# Side-chain changes in an antibody Fv modelled against ribonuclease P protein

The starting design is an antibody Fv whose heavy and light chains lie across a basic, partly hydrophobic face of the ribonuclease P protein component from Lactobacillales.

Target: MKKSYRVKSEKDFQALFSKGKSYANRKFVIYRLAKEQPHYRLGLSVSKKLGNAVTRNLIKRRLRHIVMALDLKDCHHDIVIIARKGVEGLTYQEMKSNLIHVLKIADLL

Starting design: VH: QVQLKESGPGLVAPSQSLSITCTVSGFWDEFQEVSWIRQPPGKGLEWLGVIFYLNYKEYNSAFLSRLSISKDNSKSQVFLKMNSLQTDDTAIYYCVRNHNLILHVWGAGTTVTVSS VL: DVLMTQTPLSLPVSLGDQASISCRSSQSLEFYLAIILIEWYLQKPGQSPQLLIYKASQRFSGVPDRFSGSGSGTDFTLKINRVEAEDLGLYYCFQINDDDDTFGGGTKLEIK

The predicted pose of the binder on its target:
Amino acid sequence: MKKSYRVKSEKDFQALFSKGKSYANRKFVIYRLAKEQPHYRLGLSVSKKLGNAVTRNLIKRRLRHIVMALDLKDCHHDIVIIARKGVEGLTYQEMKSNLIHVLKIADLL
Amino acid sequence: QVQLKESGPGLVAPSQSLSITCTVSGFWDEFQEVSWIRQPPGKGLEWLGVIFYLNYKEYNSAFLSRLSISKDNSKSQVFLKMNSLQTDDTAIYYCVRNHNLILHVWGAGTTVTVSS
Amino acid sequence: DVLMTQTPLSLPVSLGDQASISCRSSQSLEFYLAIILIEWYLQKPGQSPQLLIYKASQRFSGVPDRFSGSGSGTDFTLKINRVEAEDLGLYYCFQINDDDDTFGGGTKLEIK
């Protein structure tokens, strides 16, 4: 995923958490914040509780791939996806299905 | 606009199985999350479990060995089955549609009495 | 498992009084950064429960502004500024976490 599509600064993360709207299902939490920007930006959060660095990086890589494949071309939000306990045991297709569900709850799909 | 209605057996003998059907009217799709909650006489509410997208289920650990939840999307129905009933399983049983993790729309409940 | 201890068990009031109901969890309920997944429900006599408050402090649509929720960590409070007759019944807190969802034991709001 291109760097322009990533939420990078601590300030931008804090704005998401303090000013954004939150949504959840049993596997994911979404924060979203509307922005004046040409496309979405994505941040990912995977707690150390879900596994070692290899496991967490695998989860992040899969989530980025899923979001890119969904092609959110009309989305102009900053978005943070937080993986809940249990995501580390999901297959790729299970991650995708649960992520689609929470994105629909968040009115992003 | 969404309404839920529980249909159960009323009276059940000890050691038998309980089956309750929750019928959802109004909006239904495969993304609906439905919880089961019960209330024994004179006691508080007790969460039993939830079924959600792609038939994933989470159960109260105290009931894990004897509880199952299933659904039929084509009929907009969710099913609760509980085995090995005892008298302390007497309760009002509710189905509840969840949204965004809140217990949003409740059925009216169905009373199940477990007695000889 | 998270234990939810709700107090008082019974809360006798006069109409127009302020009422305060406490819910204490055995573990912190700060859920994934800024979300606190605690909810408050009212069960009127002969009825199923109805949602009042979600995310600790957000009033559900149609809930009067005399209801307010607050708290963080392990301590949460529902307040009713001026109790009306329609507010009488059983109040429950409810928490959601990564393991089991759990109700508090309930508080009966009743007339003195």

Numbering runs sequentially along each chain rather than following an antibody scheme. Binder residues are marked heavy or light, and unmarked residues are the target's. CDR-H1 and CDR-H2 rest on the helix bearing Ser97 and His101, while CDR-H3 reaches Ala24 and Ile105. CDR-L1 covers Phe17, Val29, Tyr31 and Ile82, and acidic CDR-L3 faces Arg26, Arg84 and Lys85.

All structures and binding effects here, however plausible, are computed rather than measured. Each mutant is built on and compared with the template, the best design up to that point.

## Heavy F31Y and Y56D

Heavy Phe31 packs against His101 and Lys104, with a backbone hydrogen bond to His101, and heavy Tyr56 hydrogen-bonds to Glu94. Computed binding is essentially unchanged, so the template stays. Heavy Tyr31 lies on Ser97 and His101 without that backbone bond, while heavy Asp56 forms a salt bridge with Lys27. Gains and losses may cancel.

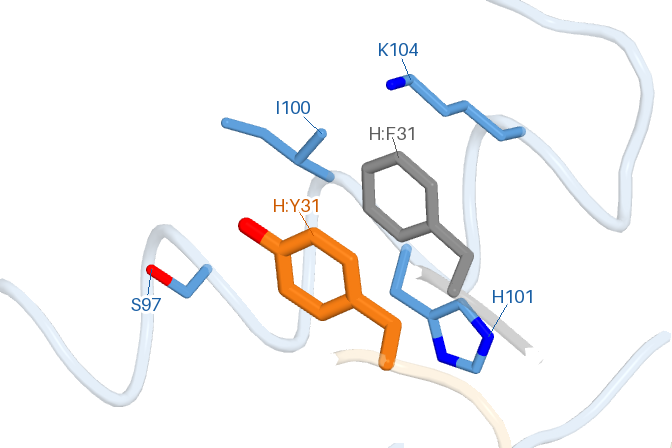
Heavy F31Y beside Ser97, His101 and Lys104, with the old side chain gray, the new one orange and target residues blue. These views use one predicted model apiece and draw its polar contacts as dashes; the discussion ignores those that don't recur across predictions.

## Heavy Y53N, L54D and N100G

Heavy Tyr53 and Leu54 both touch Ser97, the tyrosine also reaching His101. Heavy Asn100 packs against Tyr23 and Ile105 and hydrogen-bonds to the Ala24 backbone. The mutant underperforms badly in silico and is dropped. None of the smaller replacements keeps a firm contact, so two patches probably loosen at once.

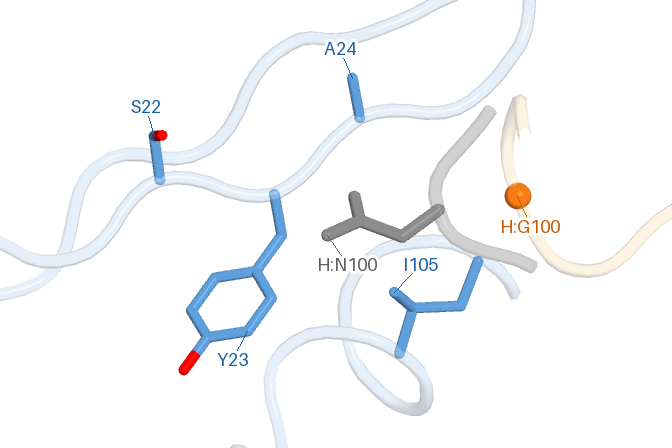
Heavy N100G near Tyr23, Ala24 and Ile105.

## Heavy L54E and light I35M

Heavy Leu54 touches Ser97, and light Ile35 packs against Ser22 and Tyr31, its backbone bonded to Tyr31. The pair is predicted to stabilize the complex and enters the template. Heavy Glu54 has no lasting contact, but light Met35 keeps the backbone bond and packs on Ser22 and Val29. Flexible methionine may fit these strands better, although a new bond from heavy Glu33 to the Arg26 backbone could also contribute.

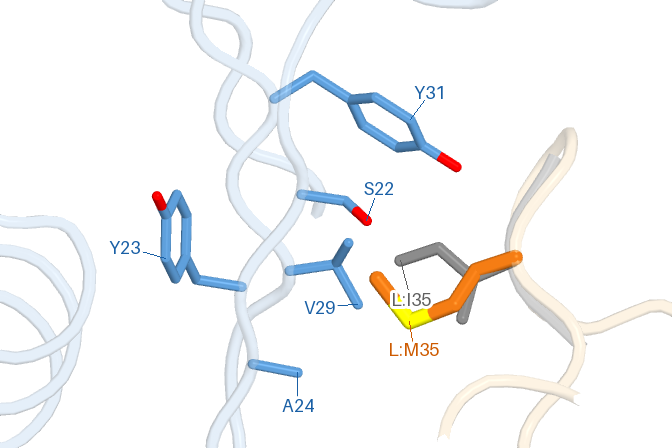
Light I35M among Ser22, Val29 and Tyr31.

## Light L33F and D99H

Light Leu33 rests on Phe17, and light Asp99 pairs with Lys85. The mutant performs much like the template in silico and is not kept. Light Phe33 extends to Tyr31 and Ile82, but light His99 gives up the salt bridge and heavy Glu54 sits near the like-charged Glu94. Better hydrophobic coverage may be offset by poorer electrostatics.

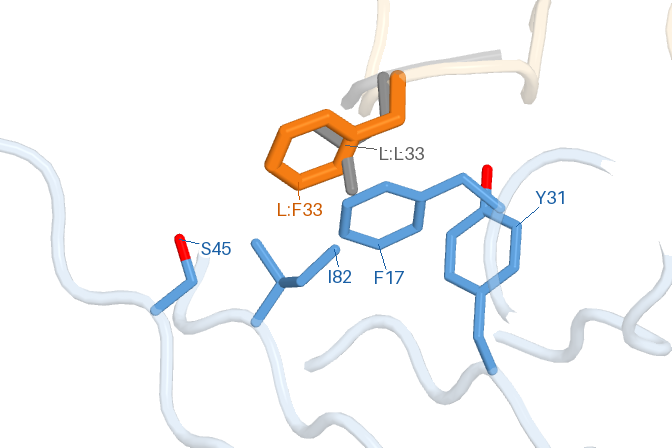
Light L33F against Phe17, Tyr31 and Ile82.

## Heavy Y56I with light Y32A and L33P

Heavy Tyr56 now bonds to Lys27. Light Tyr32 spans Val29, Ile82 and Arg84, hydrogen-bonding to Tyr31 and Lys85, and light Leu33 touches Phe17. Computed binding goes up, and all three changes are carried forward. Heavy Ile56 only grazes the target and light Ala32 retains just Val29. Light Pro33, however, packs against Phe17 and Ile82 and makes a backbone bond to Tyr31, while heavy Glu58 gains a salt bridge to Lys27. Proline may stiffen the loop in a useful shape, though its effect is not isolated.

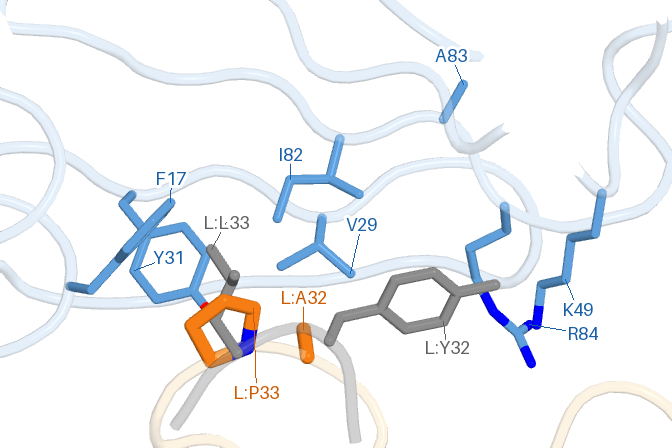
Light Y32A and L33P near Phe17, Val29, Tyr31 and Ile82.

## Heavy H99I with light P33K and N97T

Heavy His99 packs against Ile105, light Pro33 covers Phe17 and Ile82, and light Asn97 brushes Arg84. These changes are predicted to destabilize the complex and are discarded. Light Thr97 gains a backbone bond to Arg84, but heavy Ile99 loses Ile105 and light Lys33 keeps only Phe17. A charged side chain probably suits this hydrophobic patch poorly.

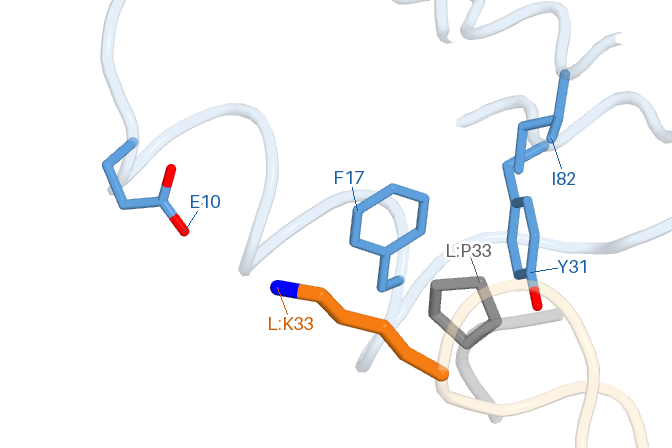
Light P33K beside Phe17, Tyr31 and Ile82.

## Heavy Y53F and E54D with light I96T

Heavy Tyr53 hydrogen-bonds to Ser97, heavy Glu54 has no lasting contact, and light Ile96 grazes Arg26. Computed binding holds level, and the template is retained. Heavy Phe53 packs along Ser97, Asn98 and His101, while the other two replacements contribute little contact. The ring's wider reach may compensate for the lost hydroxyl and the loss of heavy Glu58's salt bridge to Lys27.

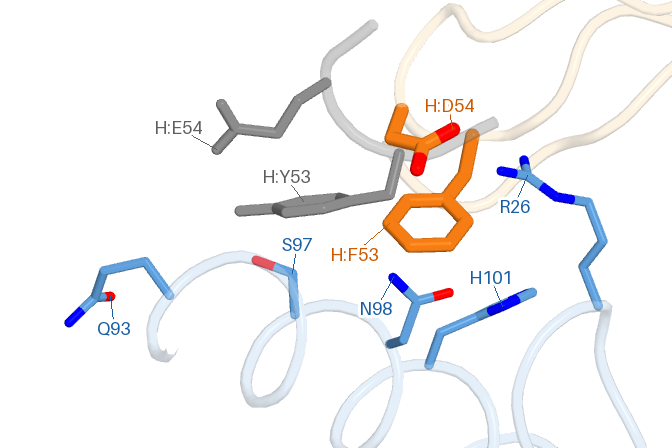
Heavy Y53F and E54D near Ser97, Asn98 and His101.

## Heavy F52Y and E58Y with light P33A and D98R

Heavy Phe52 packs against Arg26 and Lys27, and heavy Glu58 pairs with both. Light Pro33 covers Phe17 and Ile82, and light Asp98 pairs with Lys49 and Arg84. The predicted effect is neutral, and nothing is adopted. Heavy Tyr52 bonds to Asn98, heavy Tyr58 lies against Arg26 and Lys27, and light Arg98 bonds to the Lys85 backbone. Light Ala33 preserves the backbone bond to Tyr31. Packing and hydrogen bonds can apparently stand in for several salt bridges.

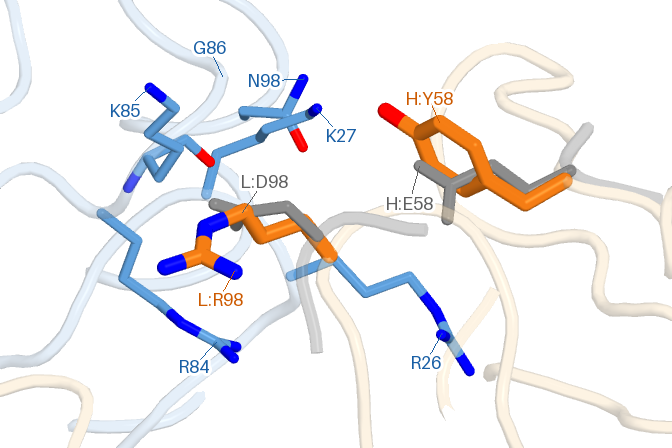
Light D98R and heavy E58Y near Arg26, Lys27, Arg84 and Lys85, with the old binder laid onto the new pose.

## Heavy E33S and N100Y with light P33D and A34G

Heavy Glu33 touches His101, and heavy Asn100 bonds to the Ala24 backbone. Light Pro33 sits on Phe17 and Ile82, while light Ala34 skims Phe17. Computed binding falls sharply, and the mutant is set aside. The model cannot place it reliably, so its contacts are unknown. Crowding near Ala24 and a charge beside Phe17 are possible causes.

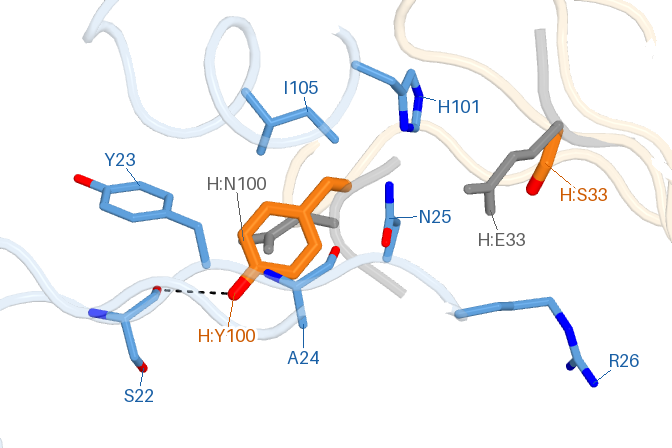
Heavy N100Y and E33S with Ala24, Arg26, His101 and Ile105.

## Heavy F52I and N100Y with light D98Q

Heavy Phe52 lies on Arg26 and Lys27, heavy Asn100 contacts Tyr23, Ala24 and Ile105, and light Asp98 pairs with Lys49 and Arg84. This mutant underperforms in silico, leaving the template in place. Heavy Ile52 keeps both partners, and light Gln98 keeps only a hydrogen bond to Lys49. Heavy Tyr100 packs against His101 and Ile105 but loses the Ala24 bond. That loss is the likelier cause, since the salt bridges of light Asp98 appeared replaceable earlier.

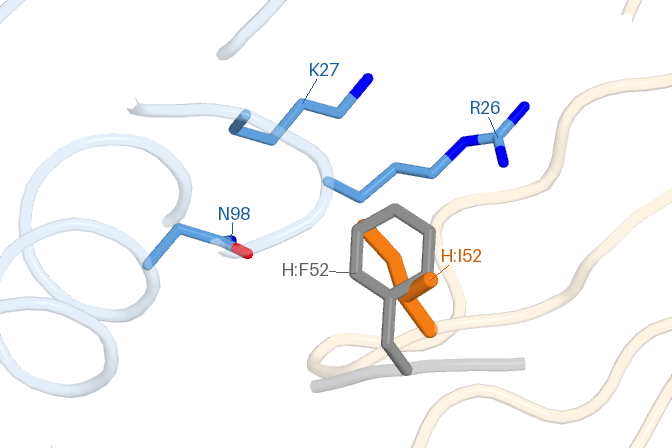
Heavy F52I beside Arg26, Lys27 and Asn98.

## Heavy F31Y and H99Y with light I96T and D99E

Heavy Phe31 contacts Ile100, His101 and Lys104, and heavy His99 touches Ile105. Light Ile96 grazes Arg26, and light Asp99 pairs with Lys85. The mutant outperforms the template in silico and replaces it. Heavy Tyr31 keeps Ile100 and His101, heavy Tyr99 stays on Ile105, light Thr96 gains a backbone bond to Arg84, and light Glu99 has no lasting partner. Heavy F31Y and light I96T appeared in neutral mutants, so the larger ring on Ile105 may matter, or the changes may act together.

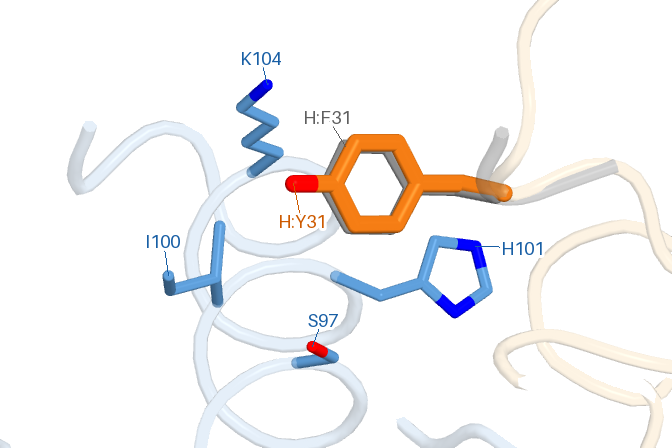
Heavy F31Y against Ile100, His101 and Lys104.

## Heavy F52R with light A32G, A34P and N97L

Heavy Phe52 packs against Arg26, Lys27 and Asn98, and light Ala32 against Tyr31. Light Ala34 and Asn97 touch the target only faintly. The set is predicted to destabilize the complex severely and is rejected. Heavy Arg52 bonds to Asn98, light Pro34 meets Phe17 and Tyr31, and light Leu97 bonds to Arg84 through its backbone, but light Gly32 loses contact. Positive charge beside Arg26 and a distorted CDR-L1 could outweigh the gains.

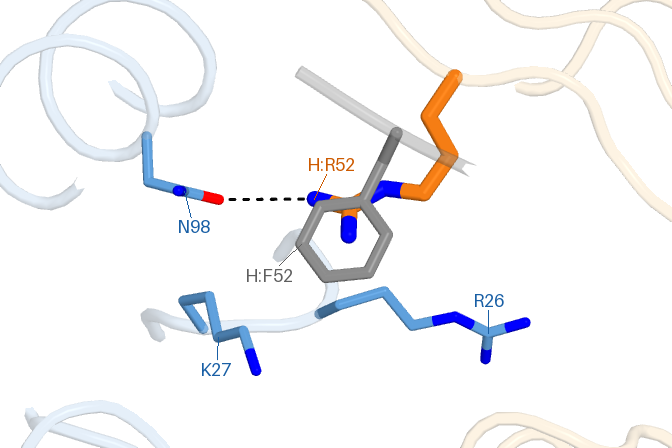
Heavy F52R near Arg26, Lys27 and Asn98.

## Heavy Y53F and light N97Y

Heavy Tyr53 now packs against Ser97 without a hydrogen bond, and light Asn97 brushes Arg84. Computed binding rises, and both changes join the template. Heavy Phe53 keeps Ser97, light Tyr97 makes a backbone bond to Arg84, and heavy Glu33 regains its bond to Arg26. Shedding an unused hydroxyl may help. However, threonine and leucine made the same Arg84 bond in poorer mutants, so the contacts explain the gain only partly.

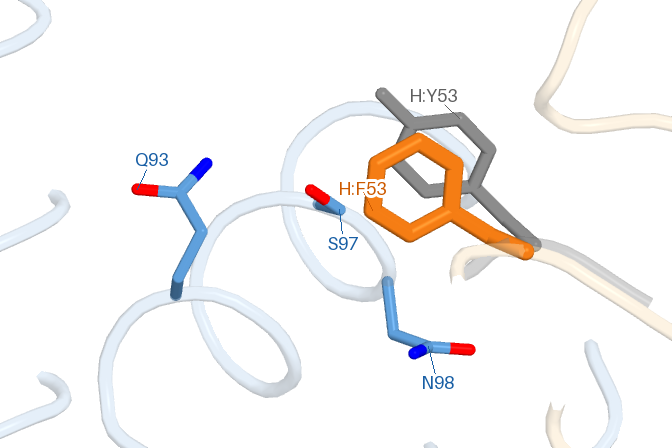
Heavy Y53F beside Gln93, Ser97 and Asn98.

## Heavy F53H and light K55N

Heavy Phe53 rests on Ser97, and light Lys55 hydrogen-bonds to both the side chain and backbone of Ser22. Computed binding goes down, so neither change is kept. Heavy His53 still touches Ser97, but light Asn55 loses contact, and the backbone bond between heavy Leu101 and Ala24 disappears. Asparagine is probably too short to hold this strand.

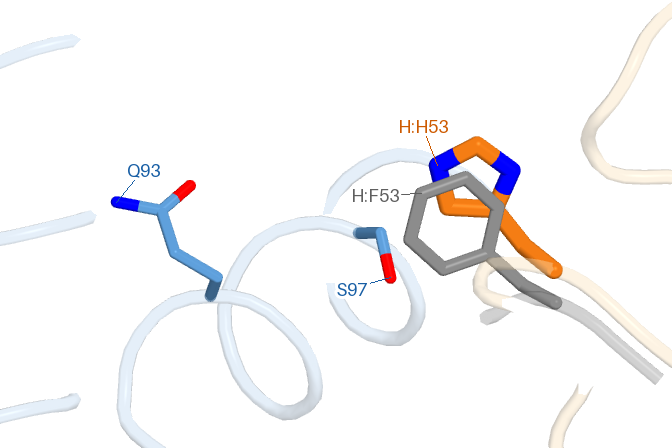
Heavy F53H near Gln93 and Ser97.

## Light P33V, Y97K, D98W and E99W

Light Pro33 contacts Phe17 and Tyr31, light Tyr97 bonds to Arg84, and light Asp98 skims the basic loops. Light Glu99 now pairs with Lys27, packs against Lys85 and bonds to Arg26 through its backbone. The mutant falls far below the template in silico and is discarded. The backbone bonds survive, but light Trp98 finds no partner and light Trp99 loses Lys27 and Lys85. Trading two acids for bulky rings while adding a lysine probably mismatches this positive surface.

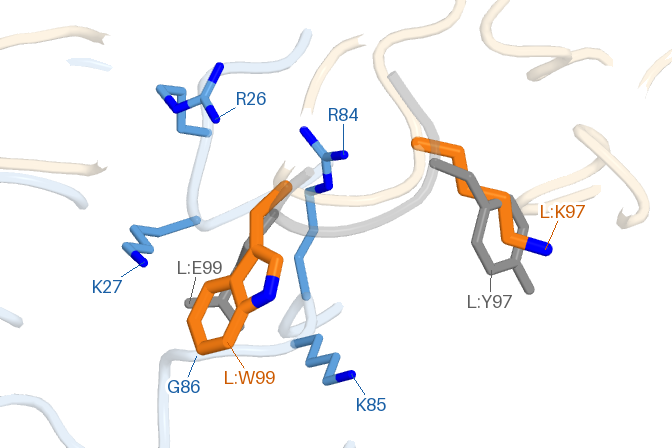
Light E99W and Y97K near Arg26, Lys27, Arg84 and Lys85.

## The resulting design

The best design is the template formed by heavy Y53F and light N97Y. It also carries heavy F31Y, L54E, Y56I and H99Y, and light Y32A, L33P, I35M, I96T and D99E. It far outperforms the starting design in silico, with a confidently modelled interface.

Final design: VH: QVQLKESGPGLVAPSQSLSITCTVSGFWDEYQEVSWIRQPPGKGLEWLGVIFFENIKEYNSAFLSRLSISKDNSKSQVFLKMNSLQTDDTAIYYCVRNYNLILHVWGAGTTVTVSS VL: DVLMTQTPLSLPVSLGDQASISCRSSQSLEFAPAMILIEWYLQKPGQSPQLLIYKASQRFSGVPDRFSGSGSGTDFTLKINRVEAEDLGLYYCFQTYDEDDTFGGGTKLEIK

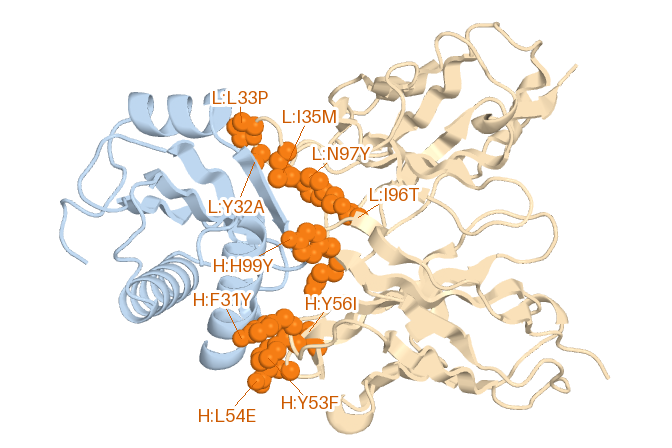
The whole final complex, with the target pale blue, the binder pale orange and side chains that differ from the start shown as orange spheres.

## What the target wants from a binder

Because changes came in groups, these preferences are inferred. Along the target's helix, the predictions favor aromatic rings at heavy 31, 53 and 99, covering His101, Ser97 and Ile105. At the neighbouring strand they favor heavy Asn100 and Leu101 bonding to Ala24, and the long light Lys55 reaching Ser22. Every mutant that replaces heavy Asn100 fares worse.

Over Phe17, Val29 and Tyr31, the favored surface is nonpolar, with light Phe31, Ala32, Pro33 and Met35. Around Arg26 and Lys27 it combines a ring at heavy 52 with acids at heavy 33 and 58 and light 99 and 101, although individual salt bridges seem replaceable. Light 96 and 97 hold Arg84 through their backbones.

The predictions argue against charge at light 33, glycine in CDR-L1, arginine at heavy 52, and replacing the acids of CDR-L3 with bulky rings while adding positive charge.